Researcher: The nanobody covers a mostly helical, arginine-rich surface on a ribosomal protein eL8/eL30/eS12/Gadd45 domain-containing protein from Gemmatimonadota.

The target is MGQRSDPPRTASRLLRGLGLARRAGQLRVGVDAVQRAIRRSEAAAVVIASDAPPQVQRKLERLLSSHSLPHTVVLDGDRLGRAVGRERVVALAVTEESLGHRVLELARALEG

The starting nanobody is EVQLVESGGGLVQAGGSLRLSCVASGIDANLDFMAWYRQPPGNERDWVATILSTGTIYADSVKGRFTVSRDNAKNTLYLQMNSLEPEDTATYYCWDVDEDIWGQGTLVTVSS

Modeller: Every structure and outcome here is computed, not measured. Numbering is sequential along each chain, with no antibody scheme, and residues are the binder's unless marked as the target's.

Researcher: Take Ala29 to Ser in CDR1 with Ser53 to Arg in CDR2. Neither original touches the target steadily. Is affinity likely to rise or fall?

Modeller: Likely neither, so the start remains the working design. Ser29 makes no steady contact, and Arg53 only grazes target Glu105.

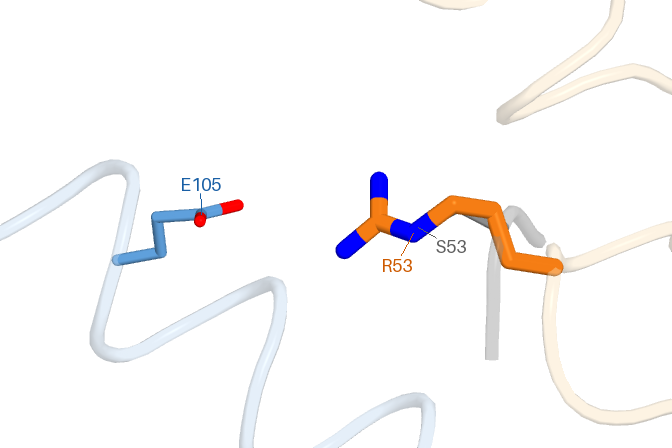
Ser53 to Arg near target Glu105, with old side chains gray, new ones orange and target residues blue. Dashes in these pictures mark polar contacts in a single prediction; the discussion ignores those that don't recur across predictions.

Researcher: Phe33 rests against target Gly17, Leu20, Leu99 and Arg102, and Ile57 against target Glu96. Gain, loss or no change from Phe33 to Trp with Ile57 to Val?

Modeller: A predicted loss. Both keep their partners, and Trp33 also reaches target Leu106, so the contacts don't explain it.

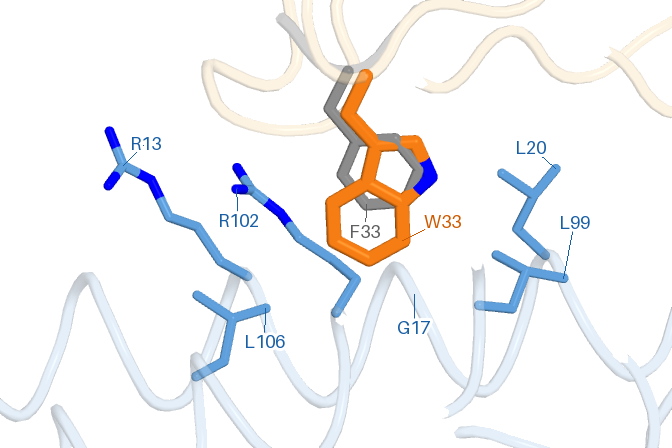
Phe33 to Trp among target Gly17, Leu20, Leu99, Arg102 and Leu106.

Researcher: In CDR3, Asp98 makes backbone hydrogen bonds to target Arg13 and Arg16 and a salt bridge to target Arg102. Asp100 lies against target Arg16. Is mutating both to Asn harmful or helpful?

Modeller: Helpful, as modelled, and this becomes the working design. The salt bridge becomes a hydrogen bond while the other contacts persist, leaving the gain unexplained.

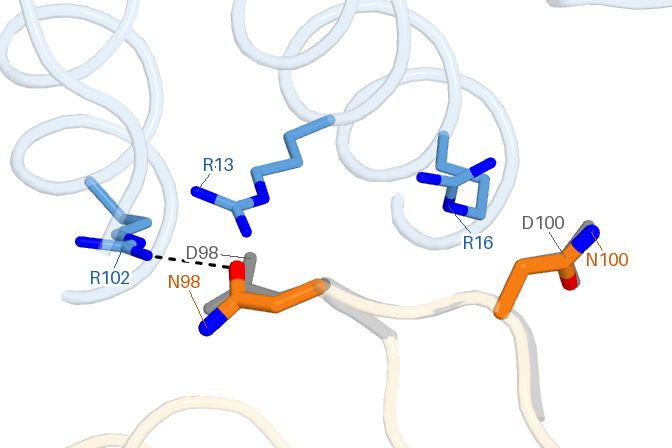
Asp98 to Asn and Asp100 to Asn beside target Arg13, Arg16 and Arg102.

Researcher: Assess Leu52 to Lys with Thr54 to Asn. Leu52 sits against target Ser98 and Arg102, and Thr54 brushes that serine.

Modeller: Likely to lose much affinity, with no reliable placement of the binder. Lysine may be repelled by target Arg102, though either mutation could be responsible.

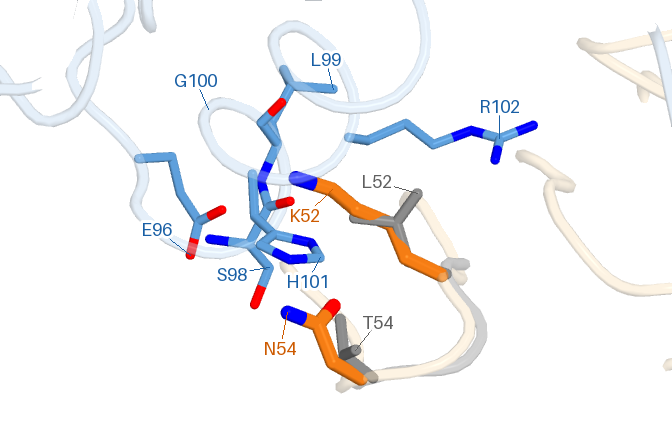
Leu52 to Lys and Thr54 to Asn, overlaid on the earlier pose near target Ser98, Leu99 and Arg102.

Researcher: Gain, loss or no change from Ile57 to Leu, which replaces a residue touching target Glu96?

Modeller: A predicted gain, carried forward. Leu57 keeps that contact and adds target Leu99, while Thr54 gains a backbone hydrogen bond to target Ser98. Branching farther from the backbone probably suits this nonpolar contact.

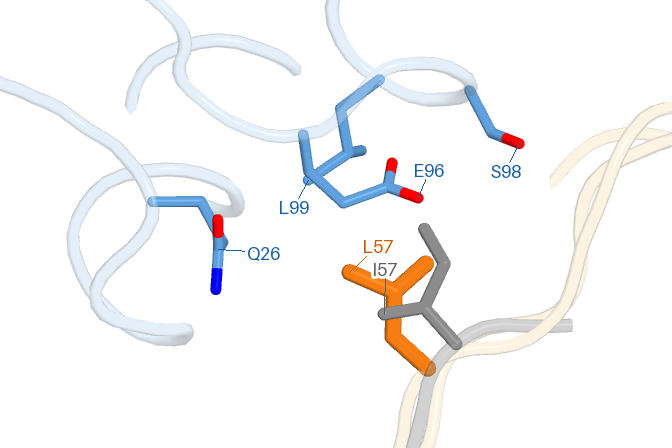
Ile57 to Leu beside target Glu96, Ser98 and Leu99.

Researcher: Ser53 has no steady partner, while Asn98 hydrogen-bonds to target Arg13, Arg16 and Arg102. Is Ser53 to Arg with Asn98 to Asp harmful or helpful?

Modeller: Predicted to be helpful, and both enter the working design. Arg53 forms a salt bridge with target Glu105, despite lying near positive target Arg102. Asp98 regains its bridge to that arginine, while Asp32 loses one. Gly55 adds a backbone hydrogen bond to target Ser98. Better charge pairing is plausible, but neither mutation earns sole credit.

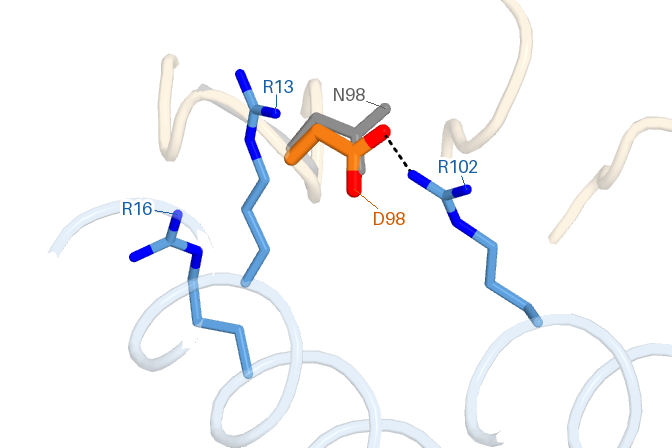
Asn98 to Asp beside target Arg13, Arg16 and Arg102.

Researcher: Assess Val97 to Met with Asp98 to Lys. Val97 lies against target Arg16 and bonds to it through the backbone, and Asp98 pairs with target Arg102.

Modeller: Likely to lose a great deal of affinity, and no dependable pose emerges. Reversing a charge among arginines is a plausible cause, though methionine may contribute.

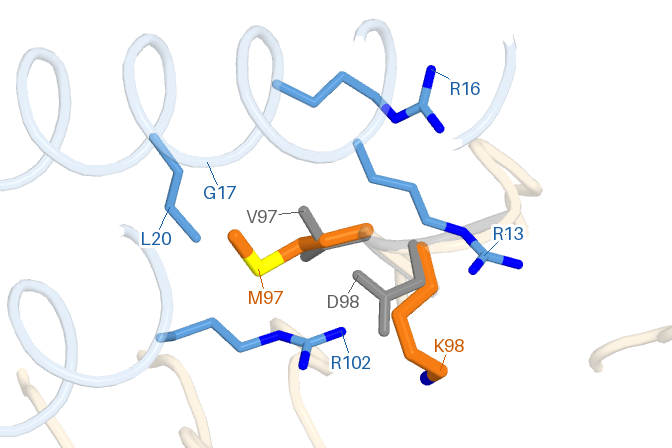
Val97 to Met and Asp98 to Lys, overlaid on the earlier pose near target Arg13, Arg16 and Arg102.

Researcher: Asp28 and Ala29 have no steady target contacts. Gain, loss or no change from Asp28 to Thr with Ala29 to Phe?

Modeller: Essentially no predicted change, so the working design stands. Neither replacement engages the target, which probably explains it.

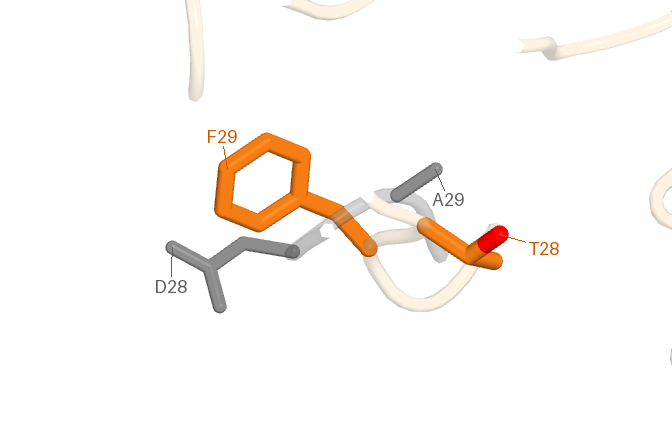
Asp28 to Thr and Ala29 to Phe, with the old binder overlaid on the new pose.

Researcher: Trp95 and Val97 both press against target Arg16. Is mutating both to Arg harmful or helpful?

Modeller: Very harmful in the prediction, which leaves the binding position uncertain. The pair trades nonpolar packing for positive charges that would presumably repel that arginine.

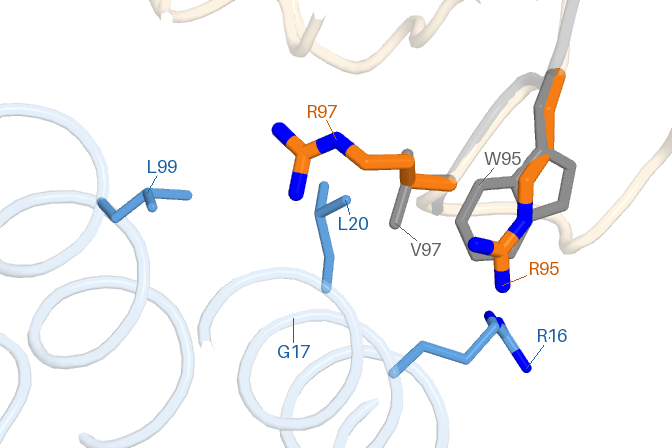
Trp95 to Arg and Val97 to Arg, overlaid on the earlier pose near target Arg16 and Leu20.

Researcher: Assess Asp98 to Gln with Asn100 to Phe. The originals contact target Arg13, Arg16 and Arg102 between them.

Modeller: Affinity is likely to fall sharply, and the model finds no convincing arrangement. Removing the acid, adding the ring, or both could be responsible.

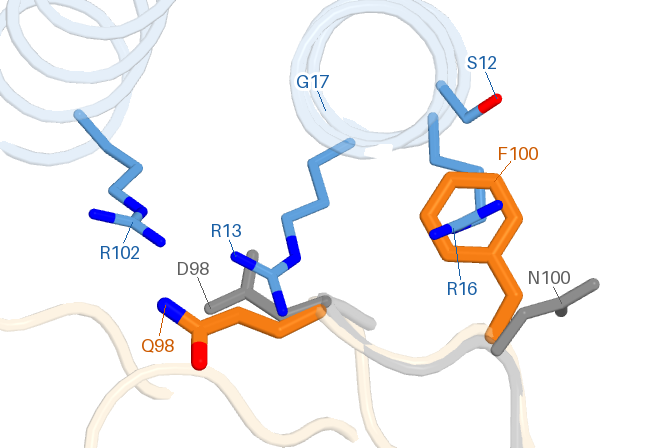
Asp98 to Gln and Asn100 to Phe, overlaid on the earlier pose near target Arg13, Arg16 and Arg102.

Researcher: Leu52 now touches target Ser98, Leu99 and Arg102. Gain, loss or no change from Leu52 to Trp?

Modeller: A large predicted loss. Trp52 hydrogen-bonds to target Ser98 and reaches target Glu96, but leaves target Arg102. Trp47 and Leu57 gain contacts, yet Thr50 loses target Leu20, and Thr54 and Gly55 lose their backbone bonds to target Ser98. The bulky ring seems to shift CDR2.

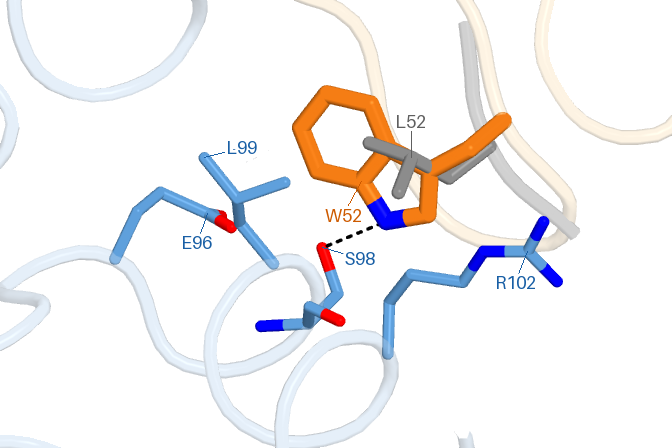
Leu52 to Trp among target Glu96, Ser98, Leu99 and Arg102.

Researcher: Is Ala29 to Phe alone harmful or helpful? The alanine has no steady partner.

Modeller: Roughly neutral, by prediction, and not kept. Even this larger side chain finds no lasting contact, suggesting the position lies outside the interface.

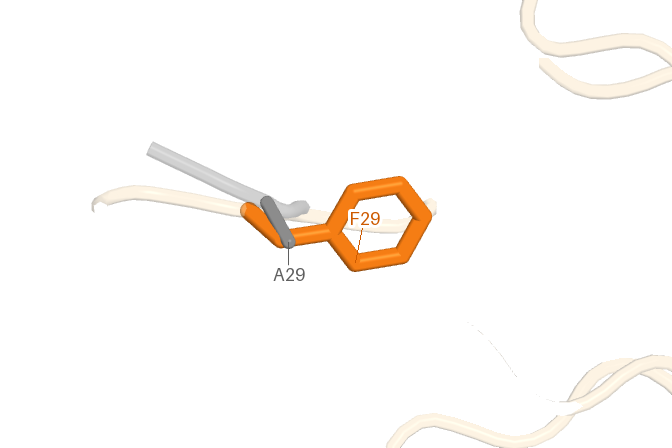
Ala29 to Phe, with no target residue close enough to draw.

Researcher: Assess Asp98 to Glu with Asn100 to Trp. Asp98 bonds to target Arg13, Arg16 and Arg102, and Asn100 leans on target Arg16.

Modeller: Likely to lose substantial affinity. Glu98 keeps the salt bridge but drops the backbone bond to target Arg13, and Trp100 still meets target Arg16. Phe33 loses target Gly17 and Leu20, and Leu52 swaps target Arg102 for Glu96. The added bulk may displace the binder even with the charge preserved.

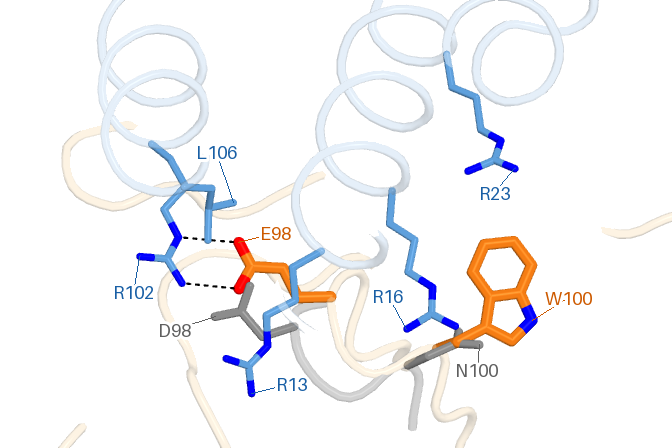
Asp98 to Glu and Asn100 to Trp near target Arg13, Arg16 and Arg102.

Researcher: Leu52 and Leu57 flank target Leu99, also touching target Arg102 and Glu96 respectively. Gain, loss or no change from Leu52 to Val with Leu57 to Arg?

Modeller: A heavy predicted loss, without a trustworthy pose. Shortening one leucine and replacing the other with a charge probably undermines their nonpolar packing.

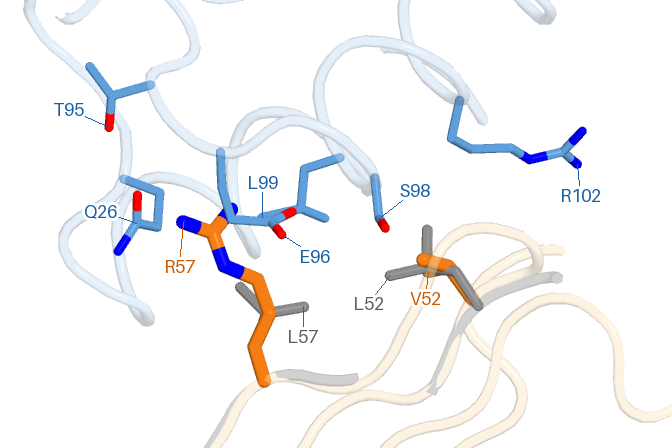
Leu52 to Val and Leu57 to Arg, overlaid on the earlier pose near target Glu96, Leu99 and Arg102.

Researcher: Is Asp98 to Tyr with Asn100 to Trp harmful or helpful? Again, the originals contact target Arg13, Arg16 and Arg102.

Modeller: Predicted to be severely harmful, with no clear docking position. Two large rings may crowd the loop, and tyrosine cannot supply the salt bridge.

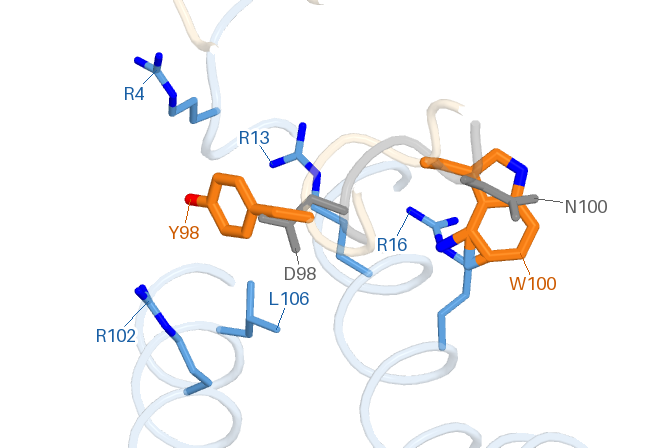
Asp98 to Tyr and Asn100 to Trp near target Arg13, Arg16 and Arg102.

Researcher: Assess Asn100 to Tyr alone, replacing the residue resting on target Arg16.

Modeller: Likely to lose considerable affinity. Tyr100 still touches that arginine, so the contacts offer no explanation. An aromatic here is enough to hurt, though, and may have contributed in the designs carrying Phe100 or Trp100.

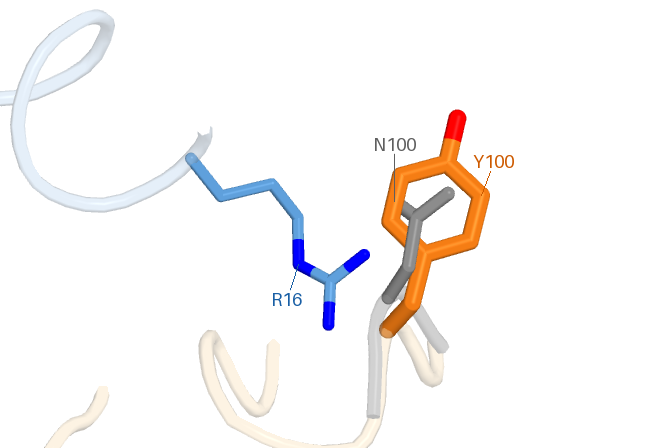
Asn100 to Tyr beside target Arg16.

Researcher: Which design is best overall?

Modeller: The working design, carrying Ser53 to Arg, Ile57 to Leu and Asp100 to Asn. It has a confidently modelled interface and is predicted to bind far better than the start.

Its sequence is EVQLVESGGGLVQAGGSLRLSCVASGIDANLDFMAWYRQPPGNERDWVATILRTGTLYADSVKGRFTVSRDNAKNTLYLQMNSLEPEDTATYYCWDVDENIWGQGTLVTVSS

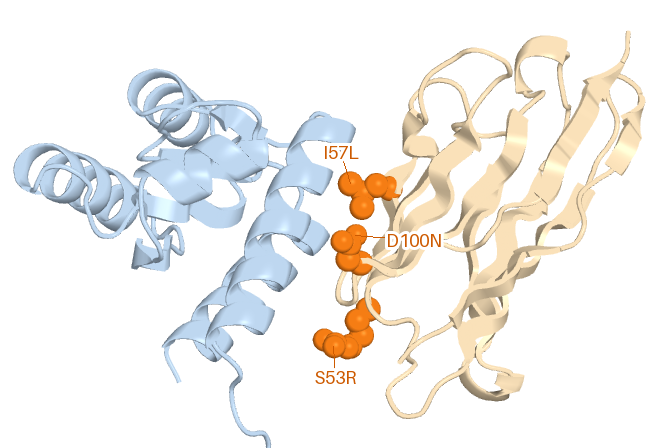
The final complex, target pale blue and binder pale orange, with side chains differing from the start as orange spheres.

Researcher: What does this target want from a binder?

Modeller: The predictions favor nonpolar packing around target Leu20 and Leu99, using Phe33, Trp47, Thr50, Leu52 and Leu57, with backbone hydrogen bonds from Thr54 and Gly55 to target Ser98. Trp95 and Val97 cover target Arg16, alongside a small polar residue at 100. Charges are complementary: Asp98 meets target Arg102, Glu99 meets target Arg9 and Arg13, and Arg53 meets target Glu105. Asn is also tolerated at 98, and positions 28 and 29 appear to matter little.

The predictions argue against tryptophan at 52 and aromatics at 100. Less certainly, since the evidence comes from paired mutations, they also disfavor longer side chains at 98 and positive charges at 52, 57, 95, 97 or 98.